The target is calmodulin: MADQLTDEQISEFKEAFSLFDKDGDGCITTKELGTVMRSLGQNPTEAELQDMINEVDADGNGTIDFPEFLNLMARKMKDTDSEEELKEAFRVFDKDQNGFISAAELRHVMTNLGEKLTDEEVDEMIREADVDGDGQINYDEFVKVMMAK

The starting antibody Fv, with its heavy (H:) and light (L:) chains each numbered sequentially, is: VH: EVQLLESGGGLVQPGGSLRLSCAASGFDFDDYAMSWVRQAPGKGLEWVSSISRSGERTYYADSVKGRFTISRDNSKNTLYLQMNSLRAEDTAVYYCARNGPPEFGDGYLMLVWGQGTTVTVSS VL: QAVLTQPASLSASPGASASLTCTLRSGVSVGIDYIYWYQQKPGSPPQYLLRYFSDSDKQQGSGVPSRFSGSKDASANAGILLISGLQSEDEADYYCMIAYSKRAVFGGGTKLTVL

Modelled complex:
């Protein structure tokens, strides 16, 4: 997972981590995790932050070392890349570049991407995303709901 | 010149206690994390404990946790290791080490080492 | 299960090269670790040689000859210390070290003999 990061990404993460390792022991506090990630352009939810902390701070000592941080960032970056790939697939059909596509176009993209959702699951997600019933769907929001699953 | 001078080693019976000291000179002591590393006779290096610059965070090897306490007095440029409930397997040369500067990833680098002080735990 | 494994001994001829391995156990990836290397001669404390994370993120210790270099073998999950142009003074014990679960962990050490 972390070995999929580029040298440029690792250098960027190292610099950010170092700014918060104020006590010079190679660790940051768990309280700082969210702030460090946000300084790197990430926007973790509180639930995501708590899951990350639980994974690396089993002893409850309130610290995160750099290898642990790299593993957390690699996983988060992979999720972000997957979200952007899905948005790009939908964006192809957004001819007006207004952030919306038709329900039919969205269903077509979902079918062609080979997603493991059933047709009923896709239909339900489309119905929820088409709040006005006008057949236009905000695919940035749709992708976020889909990735949360 | 950066120097680390350990003291306080000696012969002690099992169950006894010793306090090791490491006097630091030639650098700004409170800018660096510090470590203790030991080496049993004829054996390899074993990290024992580390302490952050401020002393607020301490780390211990499982073999010594609960028995040893690392501390520092930044006003005296001195690192300490309080060793309680000593066992025969604690017999070793104990080295004081200054960790690397607060560079990215260098908090674990043990760059400067003292000459060591010998602890012998024997009846 | 030891976190780091080093062969207990290695022999090589003067002028040749020695490749000292430091293998990380399953579940610990060499790709996310700074690998630190130390040399220890009899009767002396250890001395820092170098660290290696990648070709763009590595550091040679002060006064350490350029014939000492670090690398990684991802397929073997190992850090490597390469000593080229071996000299008699390179005969020593060599230790690798990584950060692991907020602890520093040393390998068991390799005794290098130059014959």
């Amino acid at each position: 997972m972390a070995d999929q990061l580029t040298d440029e990404q690792i250098s960027e993460f190292k610099e950010a981590f170092s700014l918060f390792d104020k006590d010079g022991d190679g660790c940051i506090t768990t309280k700082e995790l969210g702030t460090v990630m946000r300084s790197l352009g990430q926007n973790p939810t509180e639930a995501e932050l708590q899951d990350m902390i639980n994974e690396v701070d089993a002893d409850g000592n309130g610290t995160i070392d750099f290898p642990e941080f790299l593993n957390l960032m690699a996983r988060k970056m992979k999720d972000t890349d997957s979200e952007e790939e899905l948005k790009e697939a939908f964006r192809v059909f957004d001819k007006d570049q207004n952030g919306f596509i038709s329900a039919a176009e969205l269903r077509h993209v979902m079918t062609n991407l080979g997603e493991k959702l059933t047709d009923e699951e896709v239909d339900e997600m489309i119905r929820e995303a088409d709040v006005d019933g006008d057949g236009q769907i905000n695919y940035d929001e749709f992708v976020k709901v889909m990735m949360a699953k | 010149e950066v120097q680390l001078l350990e003291s306080g080693g000696g012969l002690v019976q099992p169950g006894g206690s010793l306090r090791l000291s490491c006097a630091a000179s030639g650098f700004d002591f409170d800018d660096y994390a510090m470590s203790w590393v030991r080496q049993a006779p004829g054996k390899g290096l074993e990290w024992v404990s580390s302490i952050s610059r401020s002393g607020e965070r301490t780390y211990y090897a499982d073999s010594v946790k609960g028995r040893f306490t690392i501390s520092r007095d930044n006003s005296k440029n001195t690192l300490y290791l309080q060793m309680n409930s000593l066992r025969a397997e604690d017999t070793a040369v104990y080295y004081c080490a200054r960790n690397g500067p607060p560079e990215f990833g260098d908090g674990y680098l043990m760059l400067v080492w003292g000459q060591g002080t010998t602890v012998t735990v024997s009846s | 299960q030891a976190v780091l494994t080093q062969p207990a001994s290695l022999s090589a001829s003067p002028g040749a090269s020695a490749s000292l391995t430091c293998t990380l156990r399953s579940g610990v990836s060499v790709g996310i670790d700074y690998i630190y290397w130390y040399q220890q001669k009899p009767g002396s404390p250890p001395q820092y040689l170098l660290r290696y994370f990648s070709d763009s993120d590595k550091q040679q210790g002060s006064g350490v000859p350029s014939r000492f270099s670090g690398s990684k073998d991802a397929s073997a999950n190992a850090g490597i210390l390469l000593i080229s142009g071996l000299q008699s003074e390179d005969e020593a014990d060599y230790y690798c070290m990584i950060a692991y679960s907020k602890r520093a962990v040393f390998g068991g050490g390799t005794k290098l003999t130059v014959l």

All structures and binding effects described here come from computation, not from measurement.

The first mutant is H:S52A, in CDR-H2. The serine hydrogen-bonds to calmodulin's D23 and rests against D23 and D25 (target residues carry no prefix). For this mutant, the predicted strength of binding shrinks. The complex cannot be modelled reliably, but alanine lacks a hydroxyl, so losing the bond to D23 is a likely cause. The starting design remains the parent sequence.

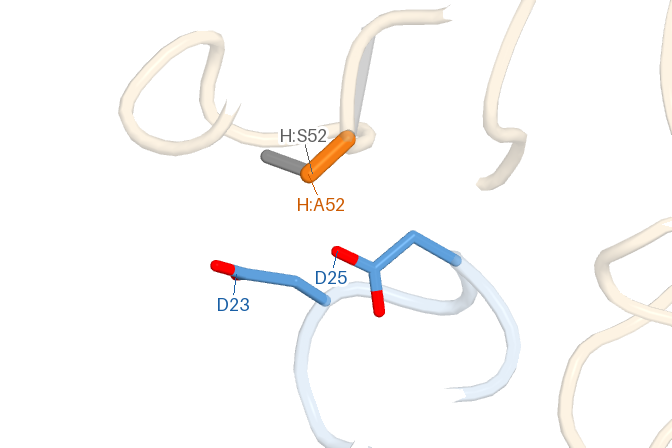
H:S52A beside D23 and D25, with the old side chain in gray, the new one in orange and target residues in blue. In every panel, a dashed line is a polar contact in that particular model; the discussion ignores those that don't recur across predictions.

H:Y59H + H:F104N + L:S56R alters three loops. H:Y59 hydrogen-bonds to D25 and lies against D25 and C27. H:F104, in CDR-H3, contacts K14, S18 and F66, with backbone hydrogen bonds to the first two, while L:S56, in CDR-L2, hydrogen-bonds to D7. With these mutations in place, the target is predicted to be engaged about as well as by the parent sequence, which is retained. Histidine preserves the bond to D25, asparagine only grazes S18, and arginine forms a salt bridge with D7. The new charge pair may offset the lost packing.

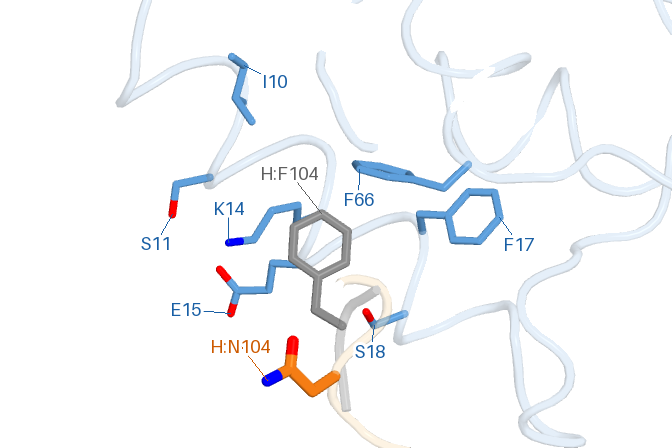
H:F104N with target residues including K14, S18 and F66.

H:G55H replaces a CDR-H2 glycine that has only marginal contact with D23. The mutant shows poorer predicted binding and is set aside. No dependable pose emerges, though the loop may need glycine's small size or backbone freedom.

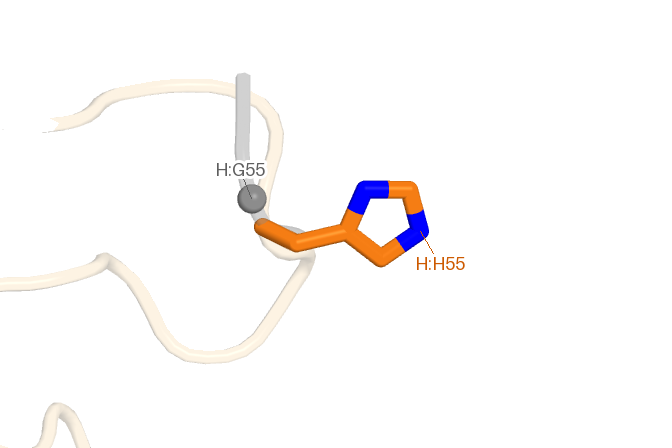
H:G55H, with no target residue near enough to be drawn.

H:F104L changes only the phenylalanine that meets K14, S18 and F66. In silico, its affinity is on par with the parent sequence, and the mutation is not adopted. Leucine merely brushes K14, which suggests that the aromatic ring contributes less than its contacts imply.

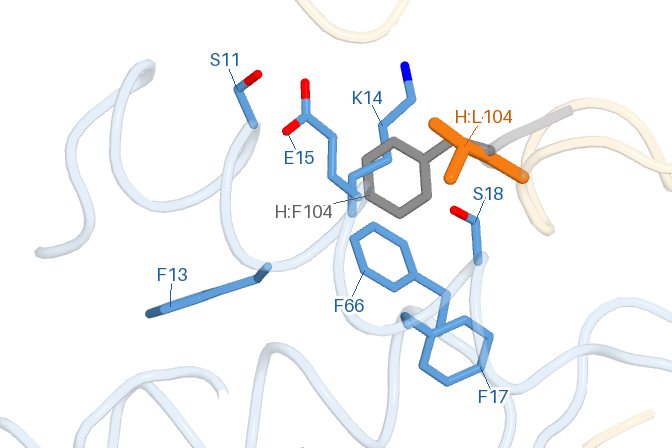
H:F104L with target residues including K14, F17, S18 and F66.

L:D33N exchanges an acid for an amide at a CDR-L1 position that lightly touches P67. For this mutant, the computed strength of binding grows, and it becomes the parent sequence. Asparagine touches P67 just as lightly, so contacts do not explain the gain. Removing a negative charge may ease repulsion from this acidic target.

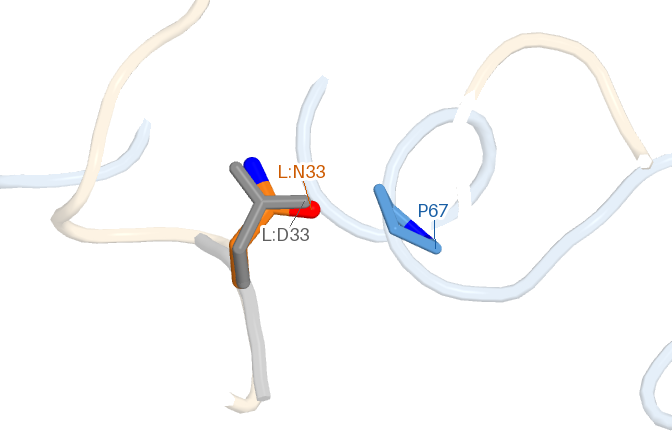
L:D33N beside target residue P67.

H:R53W replaces a CDR-H2 arginine that lies against D23 and shares a backbone-to-backbone hydrogen bond with it. With tryptophan in place, the target is predicted to be engaged worse than by the parent sequence, so arginine stays. Tryptophan keeps these contacts, adds hydrogen bonds to K22 and D23, and packs against K22 and G24. Contacts elsewhere shift both ways: H:D106 gains a salt bridge to K14, while H:R57 loses its bond to C27. The extra packing may not repay the loss of positive charge beside an aspartate-rich loop.

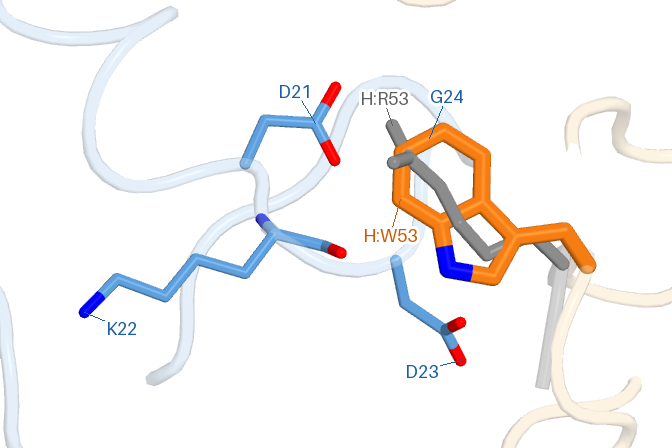
H:R53W with target residues D21, K22, D23 and G24.

H:R53E + H:G107K + L:S56D changes the same arginine, a CDR-H3 glycine that skims G24, D25 and G26, and the serine bonded to D7. The mutant shows far poorer predicted binding and is discarded. Its pose is uncertain. Acids placed near D23 and D7 could be repelled, and lysine could crowd the target loop, but their effects cannot be separated.

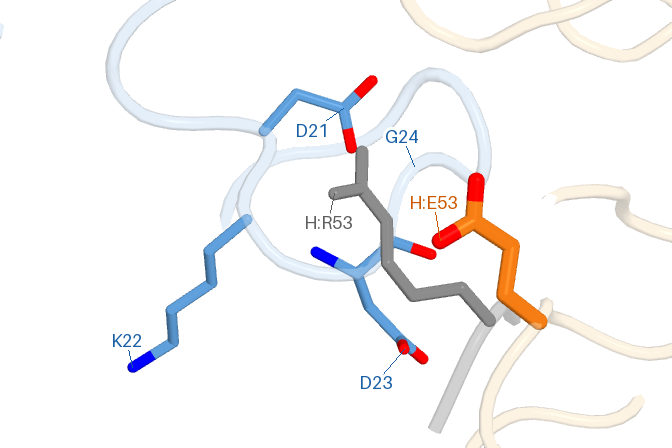
H:R53E with target residues D21, K22, D23 and G24.

H:E103Q neutralizes a CDR-H3 glutamate that scarcely reaches S18. In silico, affinity is level with the parent sequence, which stays unchanged. Glutamine makes the same faint contact. Removing an acid apparently does not help at every position.

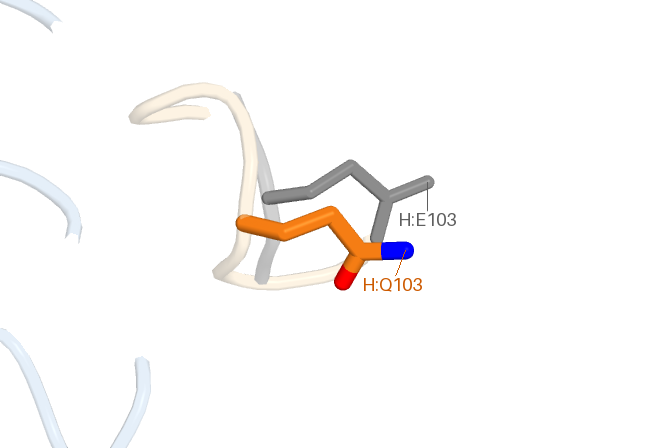
H:E103Q, with no target residue close enough to appear.

In H:E103H + H:G105Q + L:N33Y, the original glutamate and asparagine lightly touch S18 and P67, respectively, and the glycine's backbone hydrogen-bonds to S18. For this mutant, the predicted strength of binding falls, and none of the mutations is kept. Tyrosine packs against P67 and histidine grazes S18, D21 and G24, but glutamine finds no stable partner. H:R53 and H:S54 also lose backbone hydrogen bonds to D23, so the combination may unsettle the grip of CDR-H2.

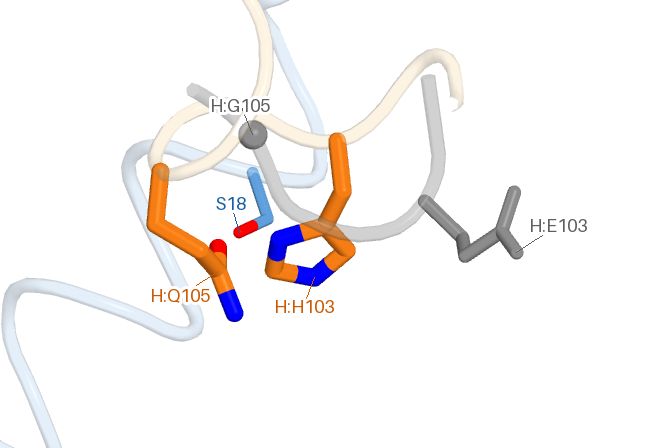
H:G105Q and H:E103H near target residue S18, with the old binder overlaid on the new pose.

H:Y108F removes the hydroxyl from a CDR-H3 tyrosine that rests on G26. With phenylalanine in place, the target is predicted to be engaged better than by the parent sequence, and the mutation is carried forward with L:D33N. The ring now meets D65 as well as G26, while H:R53 gains contact with G24 and H:P102 with D21. The ring probably settles more closely without a polar group to accommodate.

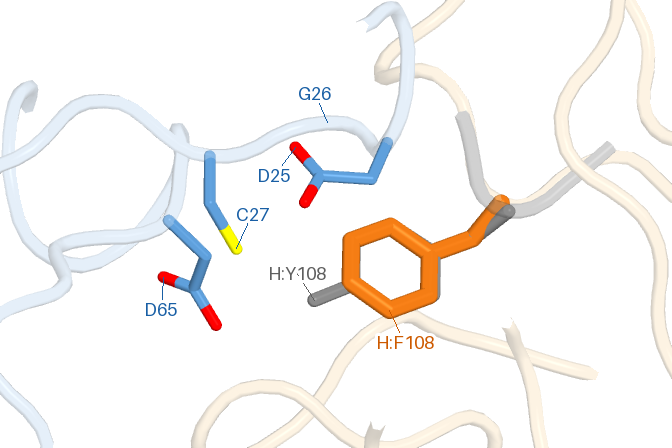
H:Y108F with target residues D25, G26, C27 and D65.

H:R53K conserves the charge of the arginine, which in this parent sequence hydrogen-bonds to the backbones of K22 and D23 and lies against D23 and G24. The mutant shows poorer computed binding and is dropped. Lysine retains the hydrogen bonds but no longer reaches G24, a small difference that may not fully account for the result.

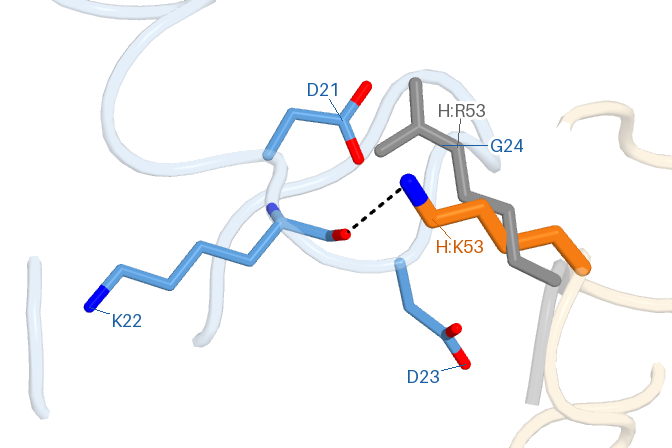
H:R53K with target residues D21, K22, D23 and G24.

H:E56Y replaces a CDR-H2 glutamate that sits close to the similarly charged D23. In silico, affinity roughly matches that of the parent sequence, so glutamate remains. Tyrosine hardly contacts D23, and L:K102 gains packing against E68. The repulsion that is removed seems to cost little.

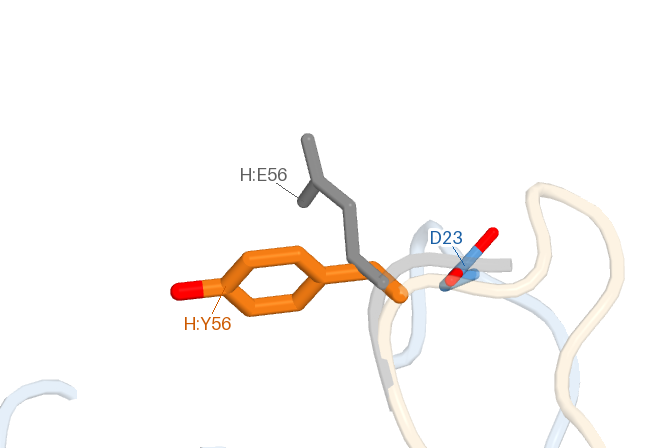
H:E56Y beside target residue D23.

L:R51Y + L:F53M + L:S54N changes a framework arginine with no persistent target contact and two CDR-L2 residues: a phenylalanine lying against I10 and L70, and a serine just touching D7. For this mutant, the predicted strength of binding grows greatly, and it becomes the parent sequence. Asparagine hydrogen-bonds to D7 and packs against it, methionine keeps only I10, and tyrosine brushes K14. The bond to D7 may help, as may removing an arginine that lies near the positive K14 in the starting model, but no single mutation can be credited.

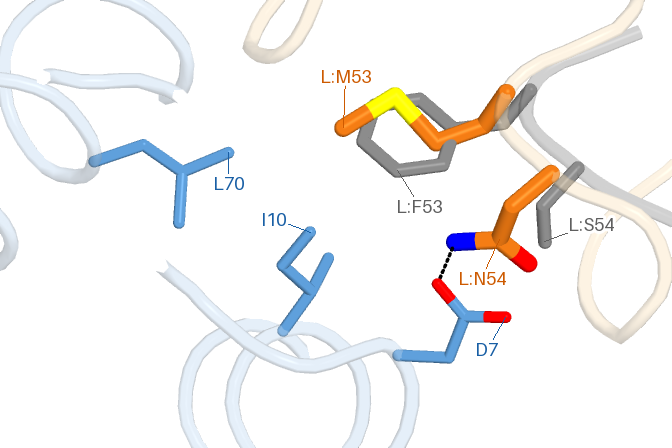
L:F53M and L:S54N with target residues D7, I10 and L70.

H:R53K recurs in this new background, where arginine contacts D23 and G24 and keeps its backbone bond to D23. With lysine in place, the target is predicted to be engaged about as well as by the parent sequence, which is retained. Lysine again bonds to the backbones of K22 and D23 and misses G24. The same contacts thus accompany different outcomes, suggesting that the cost depends on the rest of the interface.

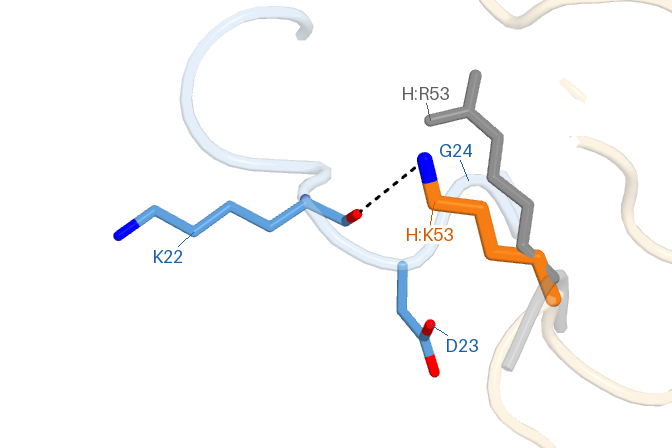
H:R53K with target residues K22, D23 and G24.

The best design, predicted to bind far better than the start, carries H:Y108F + L:D33N + L:R51Y + L:F53M + L:S54N: VH: EVQLLESGGGLVQPGGSLRLSCAASGFDFDDYAMSWVRQAPGKGLEWVSSISRSGERTYYADSVKGRFTISRDNSKNTLYLQMNSLRAEDTAVYYCARNGPPEFGDGFLMLVWGQGTTVTVSS VL: QAVLTQPASLSASPGASASLTCTLRSGVSVGINYIYWYQQKPGSPPQYLLYYMNDSDKQQGSGVPSRFSGSKDASANAGILLISGLQSEDEADYYCMIAYSKRAVFGGGTKLTVL

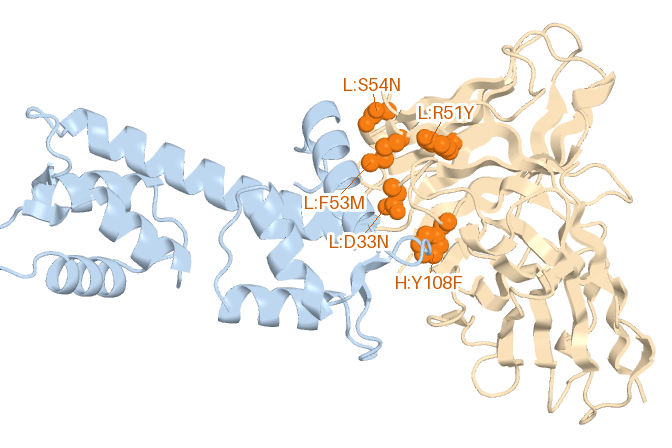
The final complex, with calmodulin in pale blue, the Fv in pale orange and side chains that differ from the start as orange spheres.

The predictions favor a binder that meets calmodulin's acidic D21–D25 loop with hydrogen-bond donors and positive charge. This means hydroxyls at H:S52, H:S54 and H:Y59, salt bridges from H:R57, and a basic residue at H:53, where arginine is the more dependable choice. Nearby, phenylalanine at H:108 suits G26 and D65 better than tyrosine, whereas H:104 tolerates leucine.

On the light chain, they favor a neutral amide at L:33 beside P67, and the combination of L:Y51, hydrophobic L:M53 against I10 and polar L:N54 at D7. The modelled interface also rests on positions not varied here: L:I32 against L70, L:Y34 and L:D57 at K14, and the basic L:K102 and L:R103 paired with E68 and D59.

The predictions disfavor removing the hydroxyl of H:S52, or placing histidine at H:55 or tryptophan at H:53. Acids at H:53 and L:56, and larger residues in place of H:G105 and H:G107, also warrant caution, although that evidence comes only from combined mutations.